Side-chain replacements in a minibinder modelled against an Alkalibacillus RNA 2',3'-cyclic phosphodiesterase

The binder covered a stretch of β-strands and flanking loops on the RNA 2',3'-cyclic phosphodiesterase from Alkalibacillus. This surface had histidines, threonines and aromatic side chains on the strands, with lysines and arginines around them. All structures and binding outcomes below came from computation, and none was measured.

Target sequence: MSHYFIGIKVPHEIGQKLVQTQQALKPHASYKNWVHQDDFHITLKFLGHVDESLIPKLKEDLTQIELSNPIDLEVNRTSYFGKPTQPRVLFAEVAFNQVLESLKNKVEDVAIQYGFSKEKRAFKPHITLAKKWRDHTVECDSNVLEQIFNPSLDFRVNTFQLFQIHPSEEPKYQAIDQFQFVEIGDI

Starting binder sequence: MTLREVYEELAAEIREAPRGGEQLSSPHDLFDELAEQSVRDGSSDASLKRFMDQLIAELDRRQ

The two are predicted to dock like this:
Amino acid sequence: MSHYFIGIKVPHEIGQKLVQTQQALKPHASYKNWVHQDDFHITLKFLGHVDESLIPKLKEDLTQIELSNPIDLEVNRTSYFGKPTQPRVLFAEVAFNQVLESLKNKVEDVAIQYGFSKEKRAFKPHITLAKKWRDHTVECDSNVLEQIFNPSLDFRVNTFQLFQIHPSEEPKYQAIDQFQFVEIGDI
Amino acid sequence: MTLREVYEELAAEIREAPRGGEQLSSPHDLFDELAEQSVRDGSSDASLKRFMDQLIAELDRRQ
Repeated sequence: MSHYFIGIKVPHEIGQKLVQTQQALKPHASYKNWVHQDDFHITLKFLGHVDESLIPKLKEDLTQIELSNPIDLEVNRTSYFGKPTQPRVLFAEVAFNQVLESLKNKVEDVAIQYGFSKEKRAFKPHITLAKKWRDHTVECDSNVLEQIFNPSLDFRVNTFQLFQIHPSEEPKYQAIDQFQFVEIGDI
Repeated sequence: MTLREVYEELAAEIREAPRGGEQLSSPHDLFDELAEQSVRDGSSDASLKRFMDQLIAELDRRQ
């Protein structure tokens, strides 16, 4: 089965800085998986299994998404999901951005036409840094983790991607298409 | 660990989380954990789908 998600690939130069943040975090945490530098992304919509015969039409519908402005993203701090002493997921928090939320909503409206459920939880944009706590006999101080980060990272995006997931590979996310949501000529 | 054991661990975390679900892993992160374990223990795609569907149901109950 082929599995997919829609998201924004982190630019290579920003990913290199996130790797530096990962290195600073490692002495304070015990994770099985640190995300590969070419796999950093912001998920807009997780799809899961998609019948491959639907992919061409899905791409056509995603191409129609347009917004008035590019997205200026700020990556503010490290945070986590799960237990404070052994968090399951360590992530870089993406600051609230109205244009990003508008993009997420437009992407979700397309996905709903293909039978995917609408997400009921509030949108929490983030970039996963590490996952799966490794040593259950080790505990971290989550306050220390939250204080370890580079200065705020700022970057602009004007595209989003459809990714295929290859669970046995590293890196495992393949951008199979890219969509420009802001037309330069219309500005 | 087996795929079922990973599922049971994730499901327990979802059930024990504070109300509102803000401390919970995303569906994408949950899928990655199940899929990586499925590769390691040779589980079928049908088993992976079944456990993912069950985790999504757990998440939906928390809302």

The binder had 63 residues in three helices, with a long loop after the first. Each round made several replacements in the parent, the best design up to that point, and was compared with it.

Round 1 introduced H28E, F31Y, K49V and L59P, which were predicted to be tolerated. On helix 2, E28 kept the hydrogen bond to target T43 and exchanged one to Y173 for one to H41, while the hydroxyl of Y31 allowed a bond to target H3. On helix 3, V49 packed against target M1 and H49, but P59 lost contact with target R121. The pose shifted, gains and losses apparently balanced, and the parent was kept.

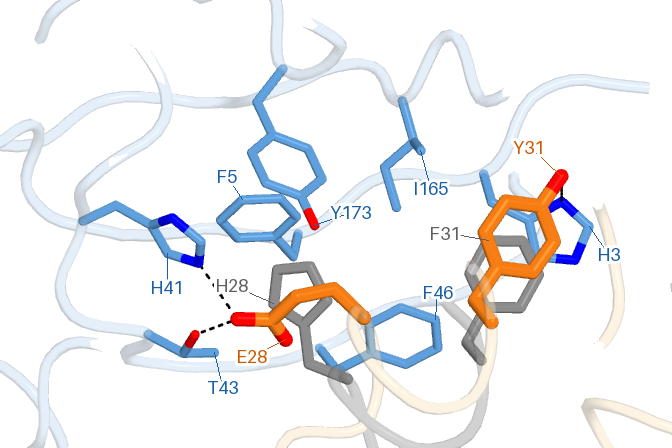
H28E and F31Y near target H3, H41, T43 and F46, with old side chains gray, new ones orange and target residues blue. These views use one predicted model apiece and draw its polar contacts as dashes; the text follows the consensus of the predictions, so the two can differ.

Round 2 combined Q23E, D32E and E36D for a large predicted gain. On helix 2, E32 kept the aspartate's salt bridges to target K131 and K172 and its hydrogen bond to Y173, and its extra methylene plausibly explained new packing against F46, I165 and Y173. The shorter D36 retained the bridge to target K172 and lay against P167, but let go of N33 and K132. In the loop, E23 lost a backbone bond to target G82. No replacement could be credited alone, and all three entered the new parent.

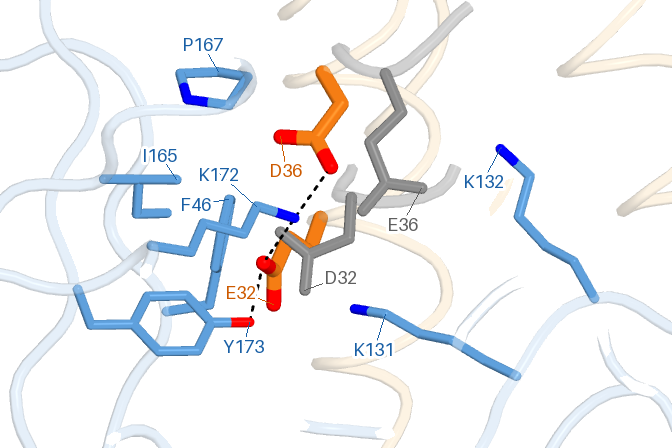
D32E and E36D among target F46, K131, K132, K172 and Y173.

With E13N, I14T, A17I and S25N in round 3, predicted affinity fell sharply. The variant had no reliable pose. In the parent, E13 of helix 1 had paired with target R88 and A17 had rested on target G82, whereas I14 and S25 only grazed the surface. Lost charge or added bulk may have contributed, but the cause was unresolved. The parent stayed.

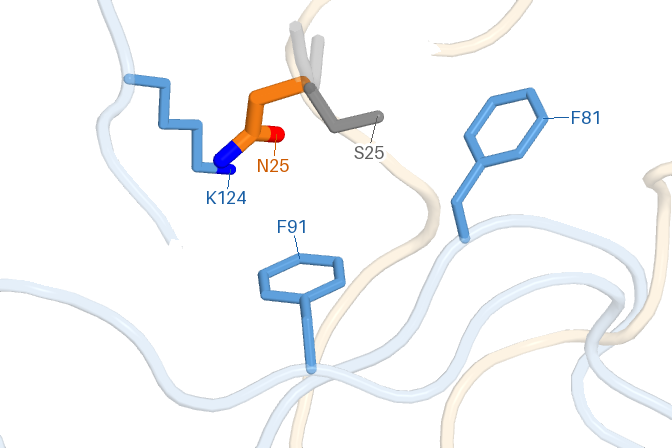
S25N, placed on the parent's pose, near target F81, F91 and K124.

Round 4 made L24A, E32K and E33K and gave a much poorer predicted binder, which was discarded. It could not be placed with confidence. Binder L24 had made no lasting contact, but E32 had paired with target K131 and K172, and E33 with target R88. Reversing both charges probably turned attraction into repulsion.

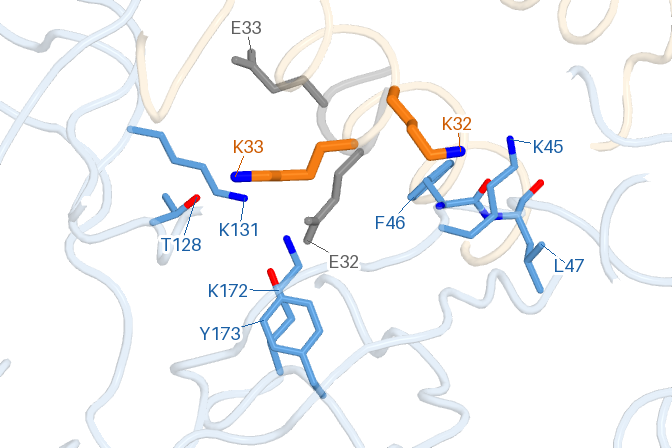
E32K and E33K, placed on the parent's pose, near target F46, K131, K172 and Y173.

A17S and Q63A, in round 5, left predicted affinity essentially unchanged. S17 touched target G82 more lightly than alanine had, and A63 gave up a marginal contact with target R121 at the binder's C-terminus. Both sites appeared peripheral, and the parent was retained.

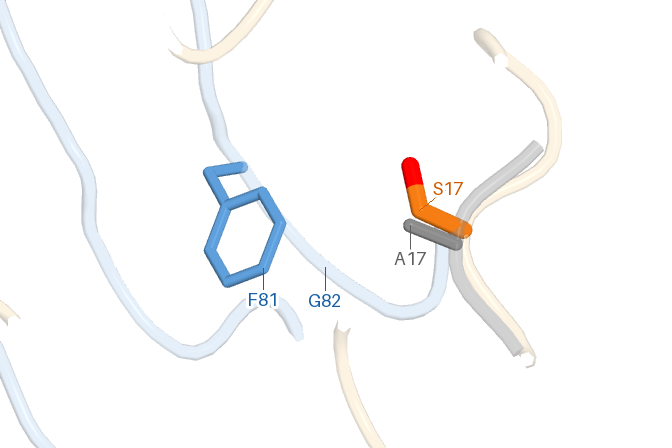
A17S beside target F81 and G82.

In round 6, E16W and E23L were predicted to be tolerated. W16, on helix 1, found no stable partner where glutamate had brushed target K83. L23 packed against target F81, a suitable neighbor for a nonpolar chain, but brought no net benefit. Neither replacement was adopted.

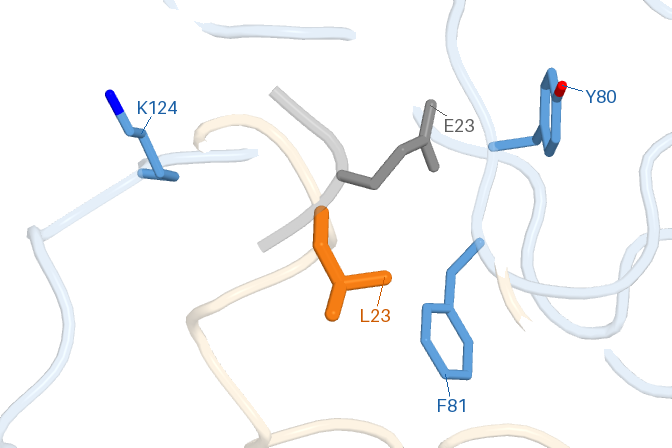
E23L near target Y80, F81 and K124.

Round 7 brought E22Y, E33Q, K49N and M52I, together predicted to be advantageous. Loop residue E22 had scarcely reached target K124, whereas Y22 lay across target G82, K83 and P84, a plausible seat for a flat ring. Q33 swapped the salt bridge to target R88 for a hydrogen bond, I52 met target F46 only lightly, and position 49 remained free. Helix 1 loosened its hold on target R88, while binder E23 settled on target F81. Better loop packing may have outweighed the losses, and this variant became the parent.

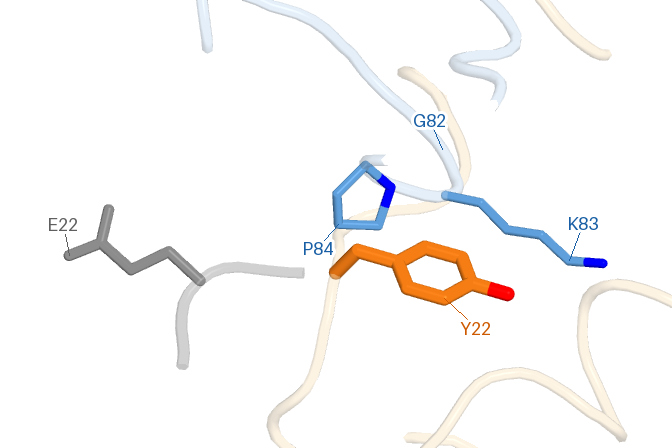
E22Y beside target G82, K83 and P84, with the old binder laid onto the new pose.

Round 8 tested E23Y, D29S and E32V, which were predicted to be severely damaging. No dependable pose emerged. The replacements removed the carboxylates that had linked E23 to target K124, D29 to target H126, and E32 to target K172 and Y173. Their combined loss was a likely cause on so basic a surface, and the parent stood.

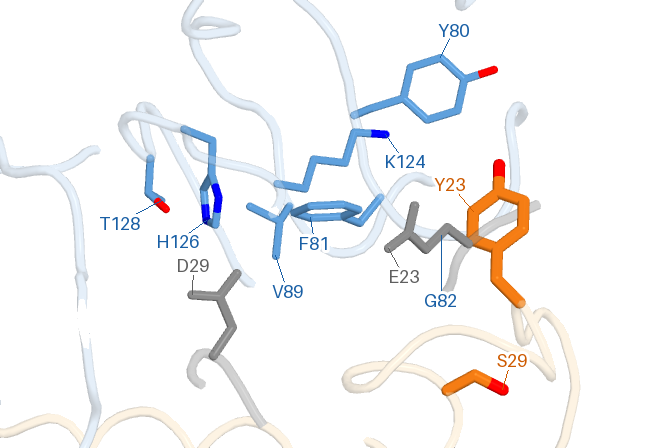
E23Y and D29S, placed on the parent's pose, near target F81, K124, H126 and T128.

A large predicted loss followed E23Q and D45L in round 9. Q23 kept the backbone bond to target G82 but turned from F81 and the K124 salt bridge toward S79 and Y80. On helix 3, leucine could not reproduce the hydrogen bonds of D45 to target H3 and H49. The pose shifted, possibly because two separate polar anchors had been removed, and the variant was dropped.

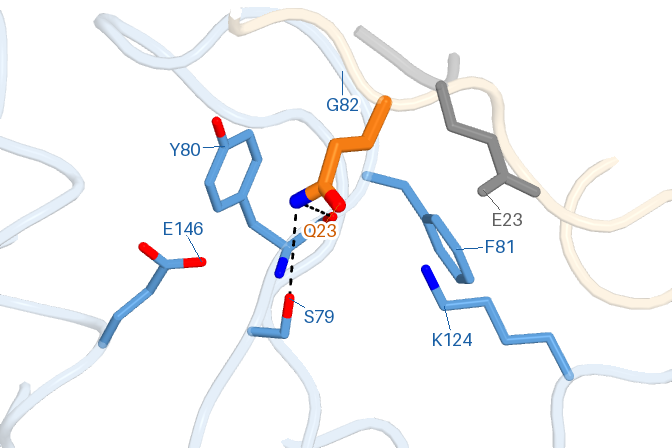
E23Q near target S79, Y80, F81, G82 and K124.

Round 10 used E23D, A35Q and Q63E, with little change in predicted affinity. D23 preserved the contacts with target F81, G82 and K124, suggesting that either acid length could serve here. Q35 moved from target H3 and F46 to P167, and E63 sat more closely against target K120 and R121. The parent was not replaced.

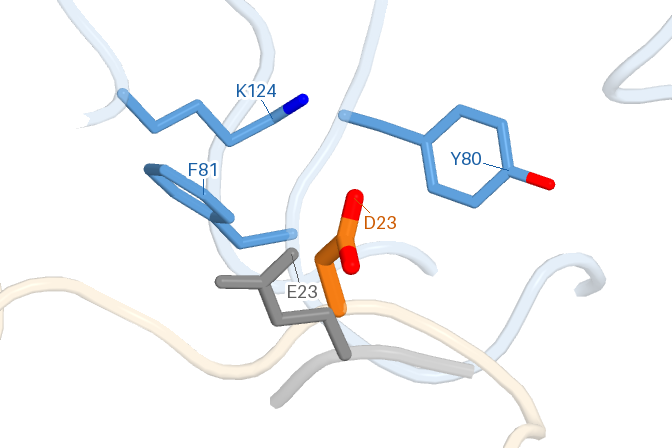
E23D near target Y80, F81 and K124.

Y22W, L24I, D29E and F31W made round 11 a poorer predicted binder. W22 covered the same target loop as tyrosine, but I24 lost the backbone bond to target G82. E29 exchanged a hydrogen bond to target H126 for one to T128 and packed on F81 and V89, while W31 spread beyond target F46 to H3 and I165. Binder S26 and P27 lost contacts, so the larger side chains may have unsettled the loop. The extra packing did not pay off, and the parent remained.

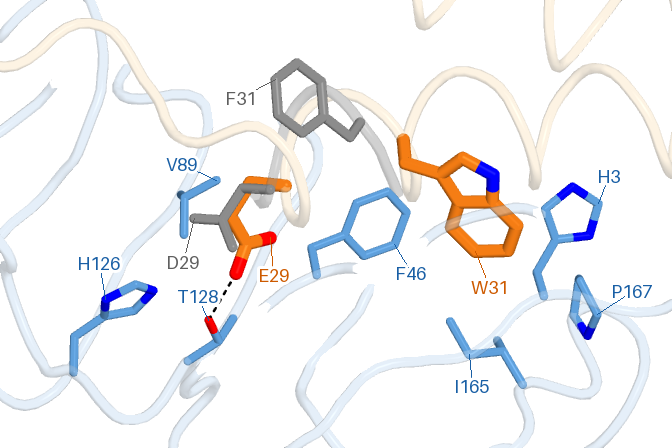
D29E and F31W near target H3, F46, H126, T128 and I165.

Round 12 paired S25P with S38A, and predicted affinity rose. Where serine had only skimmed target F81, R88 and V89, P25 packed against all of them. Its ring probably suited this partly nonpolar patch and may have stiffened the loop. A38, on helix 2, lost only a faint contact with target H3, and binder E9 and L10 re-engaged target R88. Proline was the likelier contributor, though it was not tested alone. Both replacements passed into the new parent.

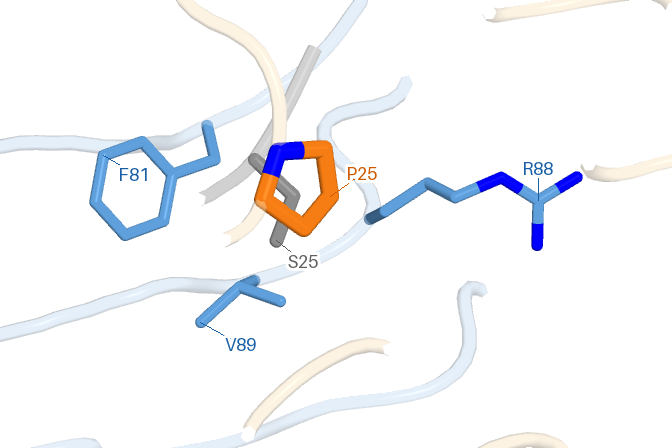
S25P beside target F81, R88 and V89.

Round 13 applied H28R, Q33R, L48P and I52T, for a steep predicted loss. R28 hydrogen-bonded to target H41, T43 and Y173 but no longer packed on H41 and T43 as histidine had. R33 lay against target K132, another positive side chain. T52 lost contact with target F46, and P48 may have distorted helix 3. The causes could not be separated, and the parent was kept.

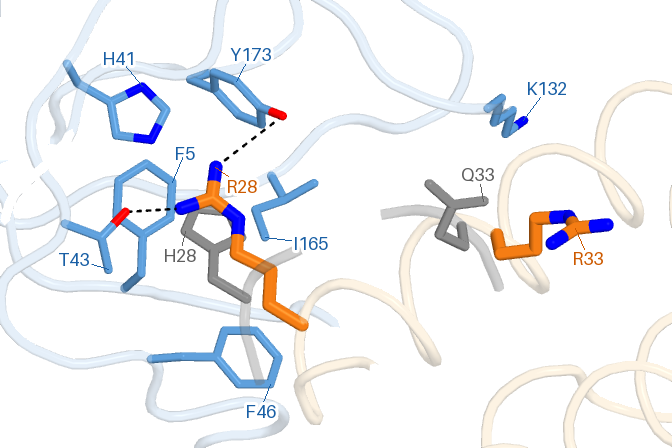
H28R and Q33R near target H41, T43, F46, K132 and Y173.

P25V, V39I, D45E and I56E, in round 14, were predicted to be strongly damaging. V25 retained target F81 but not R88 or V89. I39 traded target S168 for H3, and E45 packed against target M1, H3 and H49. E56 abandoned nonpolar contact with target F46 and bridged to R121, but came close to the like-charged target E119. The pose moved and binder Y22 slipped off target K83 and P84. Lost packing plausibly outweighed the new contacts, and the variant was set aside.

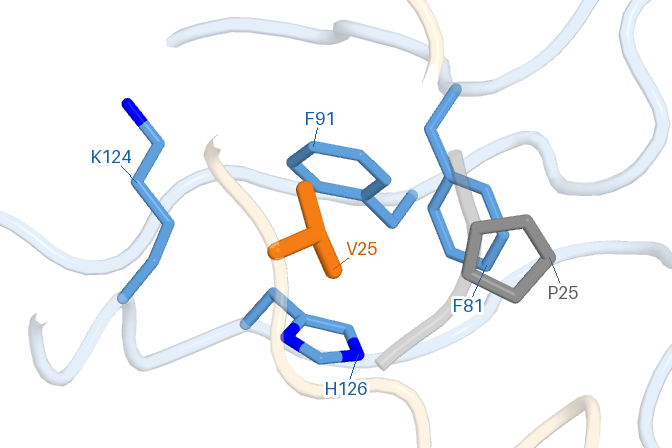
P25V near target F81, F91, K124 and H126, with the old binder laid onto the new pose.

In round 15, V39D, R40A, L48Y and Q63F lowered predicted affinity greatly. D39 kept target P167 but lost S168, A40 removed a positive charge near target K132, Y48 hydrogen-bonded to target H3, and F63 stayed on target K120 and R121. These local changes did not explain so large a fall, although binder D29 also lost its bond to target H126 and F31 lost some packing. The parent was retained.

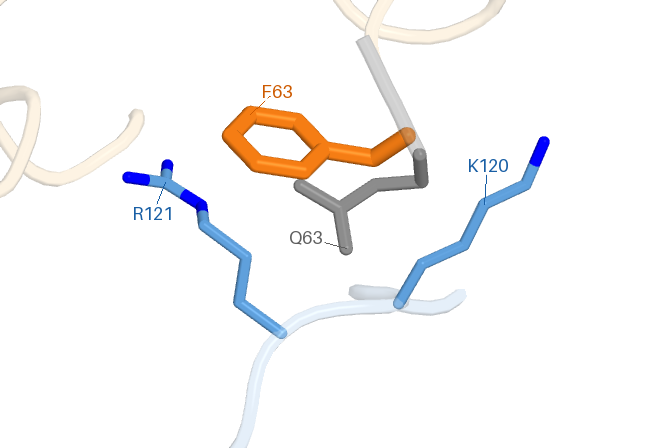
Q63F beside target K120 and R121.

Round 16 introduced E32K, D36E and N49D and produced a far poorer predicted binder. K32 left target K131, K172 and Y173 for H41 and T43, apparently displacing binder H28. E36 took over the hydrogen bond to target Y173 but lost K132, and D49 lost asparagine's contacts with target H3 and H49. As in round 4, lysine at position 32 seemed ill suited to its basic neighbors. The parent stayed.

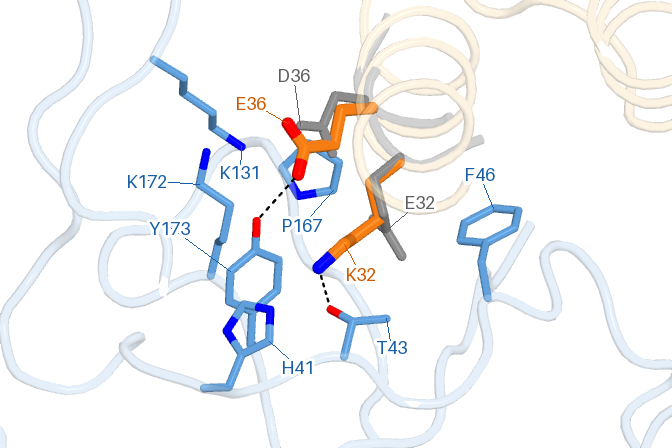
E32K and D36E near target H41, T43, K131, K172 and Y173, with the old binder laid onto the new pose.

The best design overall came from round 12 and carried E22Y, Q23E, S25P, D32E, E33Q, E36D, S38A, K49N and M52I. It had a confidently modelled interface and was a far better predicted binder than the start.

Final binder sequence: MTLREVYEELAAEIREAPRGGYELPSPHDLFEQLADQAVRDGSSDASLNRFIDQLIAELDRRQ

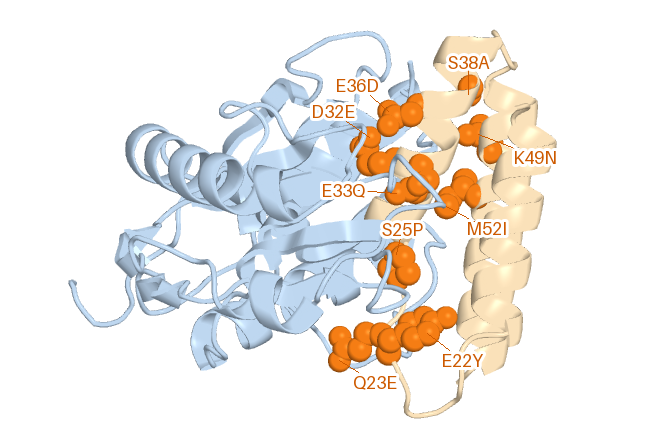
The whole final complex, with the target pale blue, the binder pale orange and side chains that differ from the start as orange spheres.

The predictions favored a binder whose helix 2 presented acids to the target's lysines, chiefly E32 to K131, K172 and Y173, and D36 to K131, K132 and K172. On the same helix, binder H28 sat by target H41 and T43, although glutamate was tolerated there in the starting design, and D29 hydrogen-bonded to target H126 and T128. Nonpolar binder residues F31, I52 and I56 covered target F46. In the loop, the favored arrangement placed a ring at position 22 over target G82 to P84, an acid at 23 by target K124, and proline at 25 on target F81, R88 and V89. At the edges, binder E9 and E13 paired with target R88, and polar D45 and N49 met target M1, H3 and H49.

Because replacements came in groups, the warnings were inferences. The predictions argued against lysine or valine at position 32, positive charge at 33, removal of several acidic anchors together, and polar residues or proline on the packing face of helix 3. Larger side chains and added contacts did not by themselves raise predicted affinity.